UPF0473 protein GTNG_2486, from Geobacillus thermodenitrificans, poses a problem of mixed chemistry. Its binding site is crowded with aspartate and glutamate, which are costly to strip of water, yet it also presents aromatic and aliphatic side chains. The binder, an antibody Fv, has to accommodate both.

Target sequence: MEHGDRHITVVDEQGNEQLCEILFTFESDDFGKSYVFYYPVSAEAEDEDGETEVHVSAFIPGDENEEGELLPIETEEEWDMIEEVWNTFCAEQEEGEE

Starting design: VH: QVQLVQSGAEVKKPGSSVKVSCKASGGTFSNTAISWVRQAPGQGLEYLGYIWLSSGTARYNQKFKGRVTITADKSTSTAYMELSSLRSEDTAVYYCARGSNDSLNFFSFKYWGQGTMVTVSS VL: DVVMTQSPLSLPVTLGQPASISCRSSQSLLNSSGNNLLYWFQQRPGQSPRRLIYKASNRSSGVPDRFSGSGSGTDFTLKISRVEAEDVGVYYCMQSLERLVTFGQGTKLEIK

Here is the predicted structure of the unmutated complex.
Amino acid sequence: MEHGDRHITVVDEQGNEQLCEILFTFESDDFGKSYVFYYPVSAEAEDEDGETEVHVSAFIPGDENEEGELLPIETEEEWDMIEEVWNTFCAEQEEGEE
Amino acid sequence: QVQLVQSGAEVKKPGSSVKVSCKASGGTFSNTAISWVRQAPGQGLEYLGYIWLSSGTARYNQKFKGRVTITADKSTSTAYMELSSLRSEDTAVYYCARGSNDSLNFFSFKYWGQGTMVTVSS
Amino acid sequence: DVVMTQSPLSLPVTLGQPASISCRSSQSLLNSSGNNLLYWFQQRPGQSPRRLIYKASNRSSGVPDRFSGSGSGTDFTLKISRVEAEDVGVYYCMQSLERLVTFGQGTKLEIK
Repeated sequence: MEHGDRHITVVDEQGNEQLCEILFTFESDDFGKSYVFYYPVSAEAEDEDGETEVHVSAFIPGDENEEGELLPIETEEEWDMIEEVWNTFCAEQEEGEE
Repeated sequence: QVQLVQSGAEVKKPGSSVKVSCKASGGTFSNTAISWVRQAPGQGLEYLGYIWLSSGTARYNQKFKGRVTITADKSTSTAYMELSSLRSEDTAVYYCARGSNDSLNFFSFKYWGQGTMVTVSS
Repeated sequence: DVVMTQSPLSLPVTLGQPASISCRSSQSLLNSSGNNLLYWFQQRPGQSPRRLIYKASNRSSGVPDRFSGSGSGTDFTLKISRVEAEDVGVYYCMQSLERLVTFGQGTKLEIK
């Protein structure tokens, strides 16, 4: 039961569909939203250095379909929280891998 | 691969305005920030402010608040910096810069534009 | 505002010798996750800045291993183990603990 158990299809600003793998989701009572961290699974989504960008979007919980109602991140306070959550996730992954 | 391409050099008179564009190619989804930095001849780097492309929300270095406006057009992946009431001291190379999203490092400035020379002279 | 102070401001170095640049911040750059939000940039004559080091000690892709960053909290160092002719330029430290980032004054590295 490795990563890749959940995927979403995300439409970019050019209208192209891209299959993405969900890393995790997070609920915030303070903002009344949930957030999804994901990355595209295509090899073409990597830059020259082989690095794939991680993306984050908000959504409203309760939709059992794909995360089709992805919402923009709207405030500096939201971004502050998102960065803290991401940094915590990364620290836990380094301690817990293997 | 991400590239930031800026508009060409400008020569302006004191009291006028300049608007510099920065087009991102090799694009990402909209959740990133574009920053603006300037460098007067022979001087160091000076930060102007940034904009989140997702919301269009911008923040400015207080030194420039009231004279600088940063905007973006998400559909063309282009950010703009406008500086008004130009003075000779505003003569500088103006850069746009962007972090990478590969650890949500939005302000790590992995990517820089080629720079736009703005000359303010009578 | 977080103030960034570099020393020296001018650094003449003999080819092949080591170089060291200091950067101090007016407040700790450690975030709640234990990362130092300190970055080093190189600007060669006539070029845009290029990121060398992120989060105090991580080399950006494509940066030679003769460059290294160290330090924590308020005191940081960029080292070049063997200076080469291509290293001529101005080096800046930068903090992003606050999103309105600030730069050090720059250190001009020259071959003497």

Nothing here is measured: structures and outcomes alike come from structure prediction. Numbering is sequential along each chain. Binder residues are marked heavy or light, and all others belong to the target.

In the starting design, heavy CDR3 lies against target Phe37, Val54, Trp79 and Trp86. Light Arg99 forms salt bridges with Glu76, Asp80 and Glu83 on the target helix, and heavy Lys110 pairs with Asp47 and Asp49 in an acidic loop. This design is the first reference, and any variant that ranks better takes over that role.

## Variant 1

Heavy Thr57His/light Ser33Asn leaves the ranking essentially unchanged. In CDR2, heavy Thr57 only grazes target Glu74, whereas the larger histidine rests against Glu76. Light residue 33 meets Asn87 as either serine or asparagine. Both substitutions exchange one polar group for another beside polar partners, which may explain the tolerance. Neither is kept.

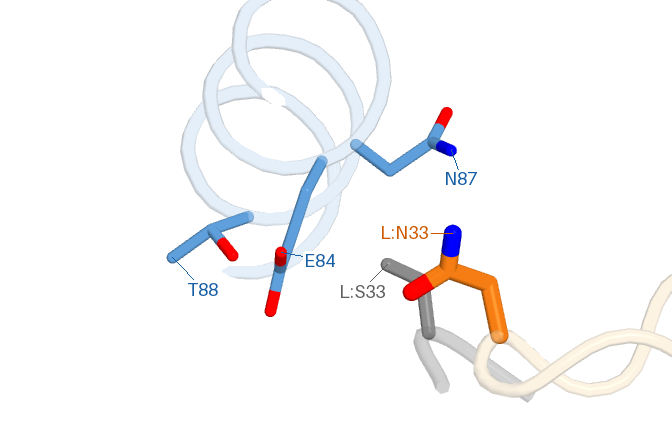
Light Ser33Asn near target Glu84, Asn87 and Thr88, with the old side chain gray, the new one orange and target residues blue. Only one of the repeated predictions is pictured each time, with dashes for its possible hydrogen bonds; a bond that most other predictions lack is treated as absent in the text.

## Variant 2

Heavy Ser103Pro/Lys110Ala gives a predicted gain and becomes the reference. Heavy Ser103 offers target Trp86 a backbone hydrogen bond, while proline lays its nonpolar ring against Val54 and Trp86. Heavy Ala110 gives up the salt bridges to Asp47 and Asp49 and finds no lasting partner. Covering hydrophobic surface may be worth more than those ion pairs, although the effects of the two substitutions cannot be separated.

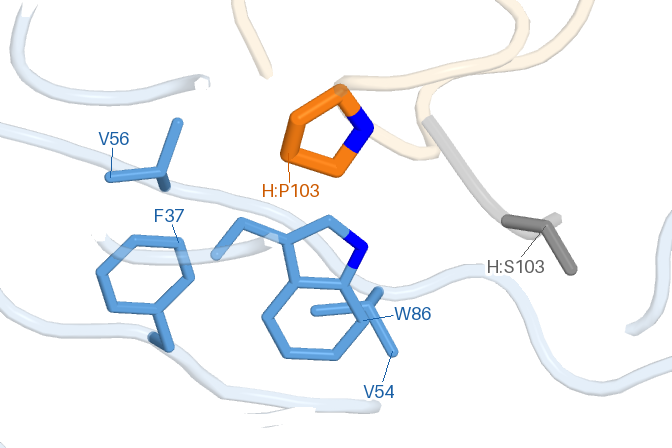
Heavy Ser103Pro among target Phe37, Val54, Val56 and Trp86, with the old binder overlaid on the new pose.

## Variant 3

Heavy Pro103Gly/Ala110Lys ranks worse. Glycine trades the ring's contacts with target Val54 and Trp86 for a backbone hydrogen bond to Trp86. The restored lysine pairs with Asp47, Asp49 and Glu51, but these salt bridges apparently cannot offset lost nonpolar contact and a more flexible loop.

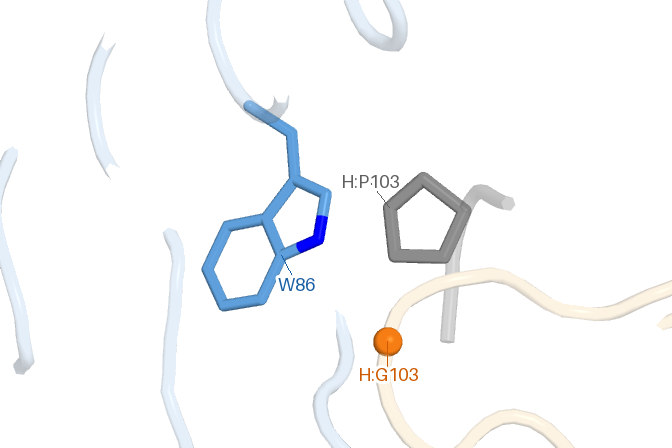
Heavy Pro103Gly beside target Trp86, with the old binder overlaid on the new pose.

## Variant 4

Heavy Arg59His/light Tyr54Lys ranks about level with the reference and is not kept. Heavy His59 stays against target Glu76, with a hydrogen bond replacing the salt bridge. Light Lys54 forms a salt bridge to Asp49, which the tyrosine merely leans on, but loses the hydrogen bond to Glu51. The changes at the two sites may roughly cancel.

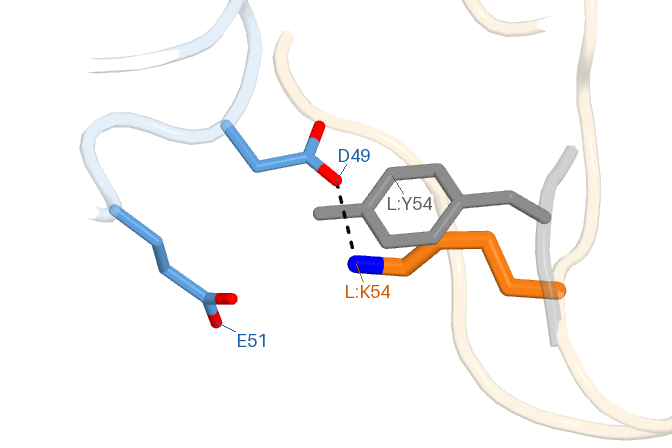
Light Tyr54Lys beside target Asp49 and Glu51.

## Variant 5

Heavy Asn101Asp/Pro103Ser brings a predicted loss. Heavy Asn101 hydrogen-bonds to target Glu53 and touches His55, whereas aspartate puts a negative charge next to the Glu53 carboxylate. Serine again swaps proline's nonpolar contacts for a backbone hydrogen bond to Trp86. Repulsion and reduced burial are both plausible causes.

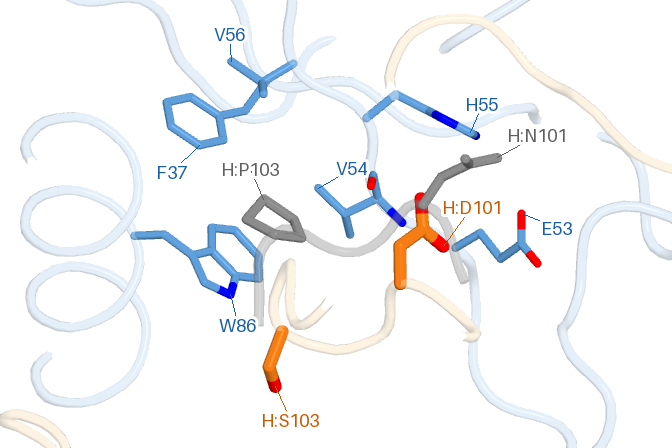
Heavy Asn101Asp/Pro103Ser near target Glu53, Val54, His55 and Trp86.

## Variant 6

With heavy Pro103Trp/Leu104Phe, the ranking hardly moves. Tryptophan retains proline's partners, target Val54 and Trp86. Heavy Leu104 lies along Glu83, Trp86 and Asn87, while phenylalanine reaches across the hydrophobic patch of Phe37, Val54, Val56, Trp79, Ile82 and Trp86. Heavy Asn101 loses its hold on Glu53, which may offset the wider coverage. The reference stands.

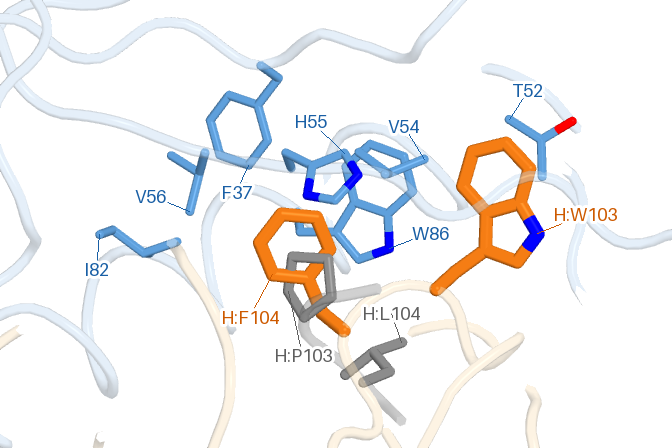
Heavy Pro103Trp/Leu104Phe among target Phe37, Val54, Val56, Ile82 and Trp86.

## Variant 7

Heavy Gly27Tyr/Thr28Asn makes no appreciable predicted difference and is set aside. Like the glycine it replaces, the tyrosine only skims the target loop around Gln14. The asparagine settles more firmly against Asp12 than threonine does. Added bulk seems to accomplish little here, where the ring finds no surface to cover.

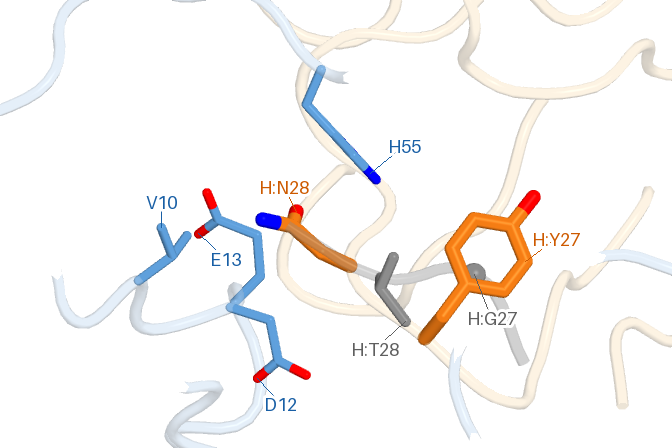
Heavy Gly27Tyr/Thr28Asn near target Val10, Asp12, Glu13 and His55.

## Variant 8

Heavy Ser30Arg/Ala110Lys ranks much like the reference, which is retained. Heavy Arg30 exchanges serine's hydrogen bond to target His55 for a salt bridge to Glu13, and heavy Lys110 pairs with Asp47 and Asp49. The pose shifts, however, breaking the heavy Arg59 salt bridge to Glu76 and the heavy Asn101 contacts with Glu53. Extra positive charge is evidently no guarantee of a gain on this acidic surface.

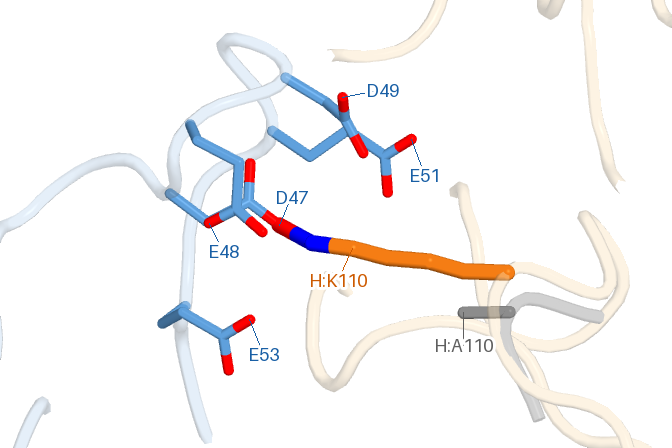
Heavy Ala110Lys near target Asp47, Glu48, Asp49, Glu51 and Glu53.

## Variant 9

Heavy Trp52Arg/Pro103Phe ranks better, and both substitutions carry forward. Heavy Arg52 keeps tryptophan's contact with target Trp79 and turns its hydrogen bond to Glu76 into a salt bridge. Where proline reaches only Val54 and Trp86, heavy Phe103 also contacts Phe37, Val56, Trp79 and Ile82, and its backbone hydrogen-bonds to that of Val54.

The phenyl ring appears well suited to the nonpolar surface shared by the target's strands and helix, and arginine to a site with an acid beside an aromatic ring. The gain belongs to the pair.

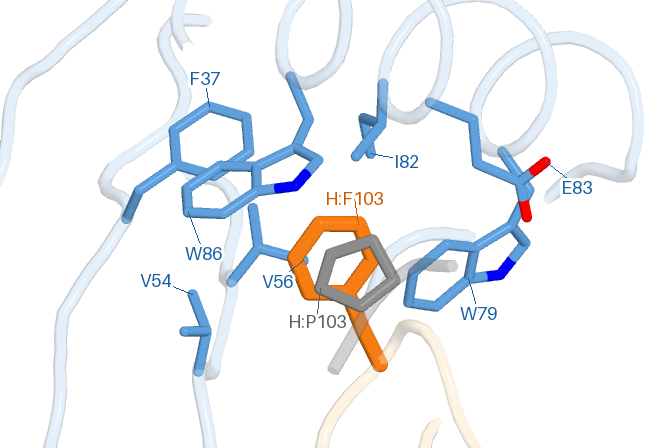
Heavy Pro103Phe among target Phe37, Val54, Val56, Trp79, Ile82 and Trp86.

## Variant 10

Heavy Ser54Ile/Phe103Ile produces a predicted loss. Heavy Ile54 sits against target Pro72, which serine only brushes. Heavy Ile103 preserves the backbone bond to Val54 and much of the nonpolar contact, but no longer reaches Trp79 or Ile82. This suggests that reach and shape matter here as well as hydrophobicity.

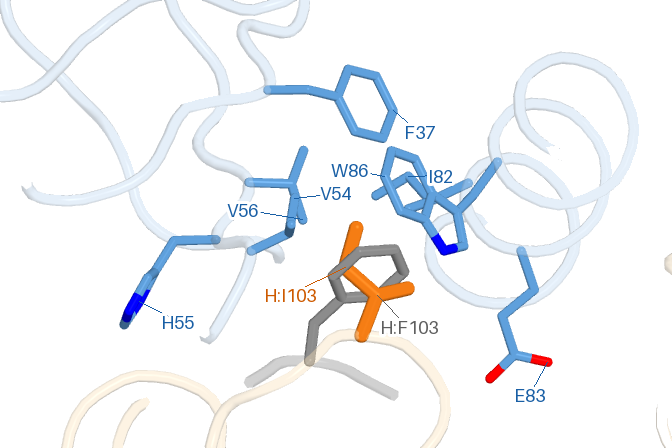
Heavy Phe103Ile among target Phe37, Val54, Val56, Ile82 and Trp86.

## Variant 11

Heavy Arg52Trp/Asp102Val ranks worse than the reference. Tryptophan reduces the salt bridge with target Glu76 to a hydrogen bond. Heavy Asp102 touches Glu53, and valine extends that contact to Asp47 and Glu51, placing hydrocarbon against carboxylates that prefer water. Either change could contribute, as could the lost contact between heavy Phe103 and target Phe37.

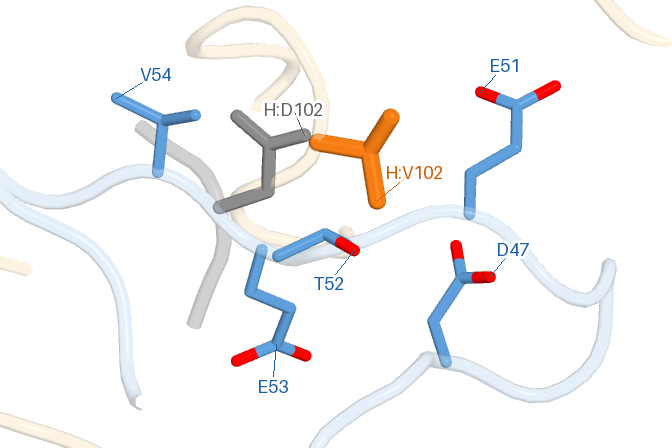
Heavy Asp102Val near target Asp47, Glu51 and Glu53.

## Variant 12

For heavy Ser100Arg/light Arg99Lys, the prediction is a loss. Heavy Arg100 leaves serine's partner, target Glu53, to form salt bridges with Asp47, Asp49 and Glu51. Light Lys99 keeps only the bridge to Glu83, giving up Glu76, Trp79 and Asp80. Arginine's broad guanidinium can engage several groups at once, and its network on the helix seems more valuable than new pairs on the acidic loop.

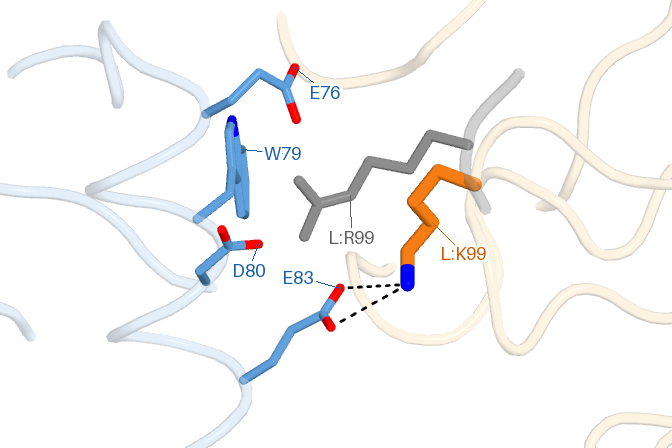
Light Arg99Lys beside target Glu76, Trp79, Asp80 and Glu83.

## Variant 13

Heavy Tyr50Arg/Thr57Tyr ranks far worse. In the reference, heavy Tyr50 rests against target Glu76 and hydrogen-bonds to it, while heavy Thr57 hardly reaches Glu74. The variant cannot be placed reliably on the target, so its contacts offer no explanation. Crowding of bulk and positive charge near heavy Arg52 and light Arg99 is one possibility.

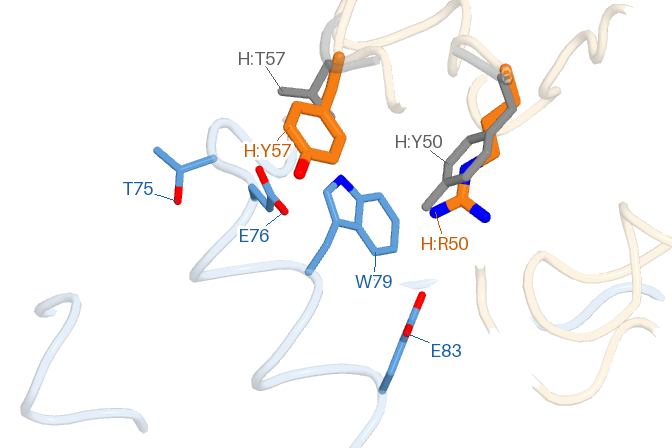
Heavy Tyr50Arg/Thr57Tyr near target Thr75, Glu76, Trp79 and Glu83, with the old binder overlaid on the new pose.

## Variant 14

Heavy Asp102Ile/Phe103Pro gives a predicted loss. Heavy Ile102 adds target Glu51, Thr52 and Trp86 to aspartate's contact with Glu53. Proline retreats to Val54 and Trp86, and the backbone hydrogen bond to Val54 disappears. Contact with a largely polar loop is probably poor compensation for uncovering the hydrophobic patch.

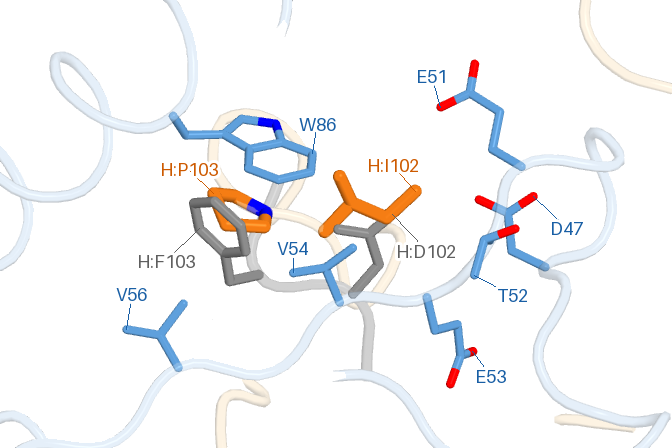
Heavy Asp102Ile/Phe103Pro near target Glu51, Thr52, Glu53, Val54 and Trp86.

## Variant 15

Heavy Arg52Phe/Phe103Thr leads to a large predicted loss. Heavy Phe52 cannot reproduce arginine's salt bridge to target Glu76, and heavy Thr103 is smaller and more polar than the ring that spans Phe37, Trp79 and Trp86. Weakening both sites could account for the result, but the modelled pose is too uncertain to show the new contacts.

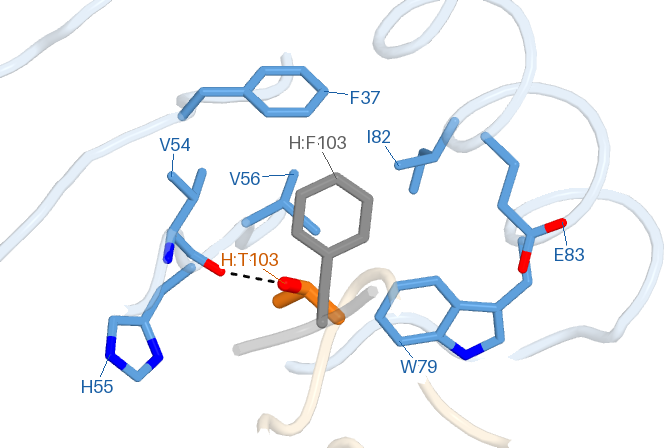
Heavy Phe103Thr near target Phe37, Val54, Val56, Trp79 and Ile82.

## Variant 16

Heavy Ser30His/Asn101Ala ranks slightly worse. Histidine keeps serine's hydrogen bonding to target Glu13 and adds closer contact, including a backbone bond. Heavy Ala101 retains the hydrogen bond to Glu53, which comes from the binder's backbone and needs no amide side chain. These contacts do not explain the small loss.

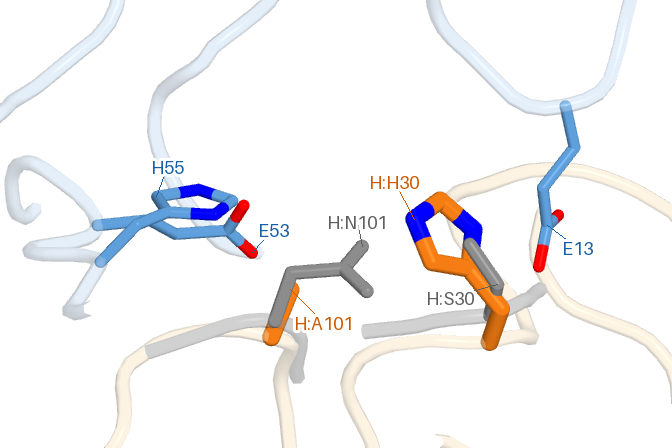
Heavy Ser30His/Asn101Ala near target Glu13, Glu53 and His55.

## Variant 17

Heavy Arg52Trp/Phe103Ser, a return to the starting residues at both positions, ranks worse. Tryptophan offers target Glu76 a hydrogen bond in place of a salt bridge. Serine contacts only Trp86, abandoning the rest of the patch and the backbone bond to Val54. The result supports the value of heavy Arg52 and heavy Phe103 together without separating their roles.

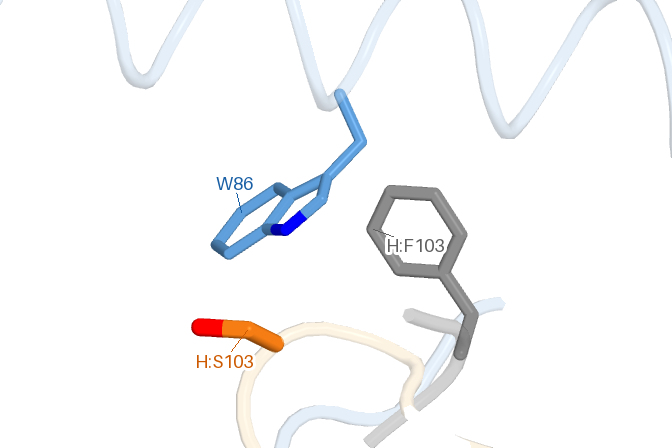
Heavy Phe103Ser beside target Trp86, with the old binder overlaid on the new pose.

## Variant 18

Heavy Thr32Tyr/Ser54Asp yields a predicted gain and becomes the reference. Heavy Tyr32 just reaches target Glu13, where threonine has no stable partner, and heavy Asp54 firms up serine's glancing contact with Pro72. These modest changes explain little directly. Nearby, heavy Thr28 gains contacts with Asp12 and Gln18 and a backbone-to-backbone bond with Glu13, while heavy Ser30 loses its hydrogen bond to Glu13. The benefit may therefore come from a reseating of heavy CDR1.

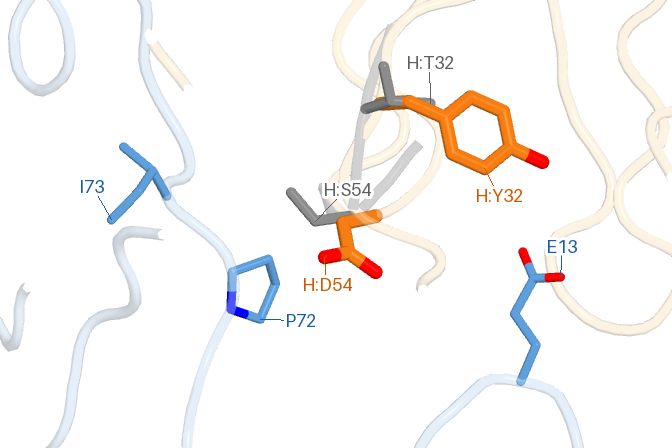
Heavy Thr32Tyr/Ser54Asp near target Glu13, Pro72 and Ile73.

## Variant 19

Heavy Asp54Phe/light Tyr54His ranks worse. Phenylalanine extends the contact with target Pro72 to Leu70 and Leu71. Light His54 hydrogen-bonds to Asp49 but loses tyrosine's hold on Glu51, and heavy Thr28 loses its backbone bond to Glu13. The added nonpolar contact apparently does not make up for these losses.

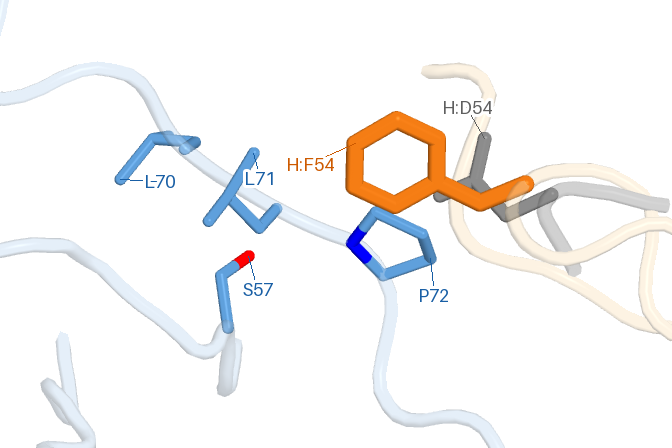
Heavy Asp54Phe near target Ser57, Leu70, Leu71 and Pro72.

## The final reference

Variant 18 is the best design overall, ranking far better than the start and having a confidently predicted interface. It carries heavy Thr32Tyr/Trp52Arg/Ser54Asp/Ser103Phe/Lys110Ala with an unchanged light chain.

Final design: VH: QVQLVQSGAEVKKPGSSVKVSCKASGGTFSNYAISWVRQAPGQGLEYLGYIRLDSGTARYNQKFKGRVTITADKSTSTAYMELSSLRSEDTAVYYCARGSNDFLNFFSFAYWGQGTMVTVSS VL: DVVMTQSPLSLPVTLGQPASISCRSSQSLLNSSGNNLLYWFQQRPGQSPRRLIYKASNRSSGVPDRFSGSGSGTDFTLKISRVEAEDVGVYYCMQSLERLVTFGQGTKLEIK

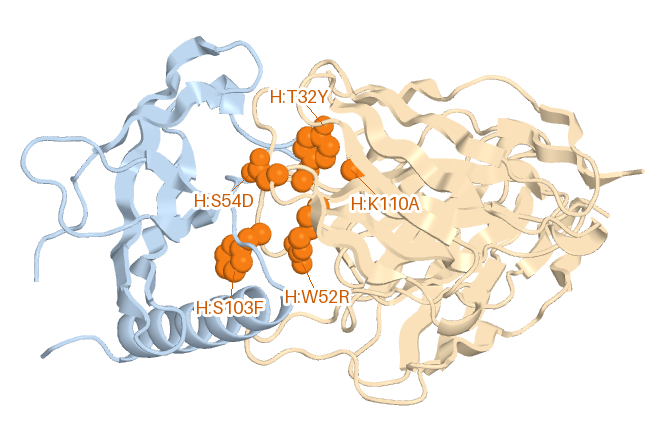
The final complex, with the target pale blue, the binder pale orange and side chains that differ from the start as orange spheres.

## What the predictions favor

Because substitutions come in pairs, preferences at single positions are inferences. The most consistent is for phenylalanine at heavy 103, spanning target Phe37, Val54, Val56, Trp79, Ile82 and Trp86 while its backbone bonds to Val54. Every variant that replaces it with a smaller residue ranks worse.

Beside this patch, the predictions favor arginine at light 99 and heavy 52 to meet the helix acids, with tyrosine at heavy 50 hydrogen-bonding to Glu76. Toward the edges, they favor heavy Tyr32 together with heavy Asp54, heavy CDR1 seated against the target's Glu13 loop, and light Tyr54 against Asp49 and Glu51. Alanine suffices at heavy 110, and no variant that adds salt bridges to the loop from Asp47 to Glu51 ranks better.

The predictions argue against an acid at heavy 101 next to Glu53, branched hydrophobic residues at heavy 102, and arginine at heavy 50 combined with tyrosine at heavy 57. Above all, they disfavor giving up coverage of the hydrophobic patch or salt bridges made by the helix-facing heavy Arg52 and light Arg99 in exchange for contacts on the surrounding loops.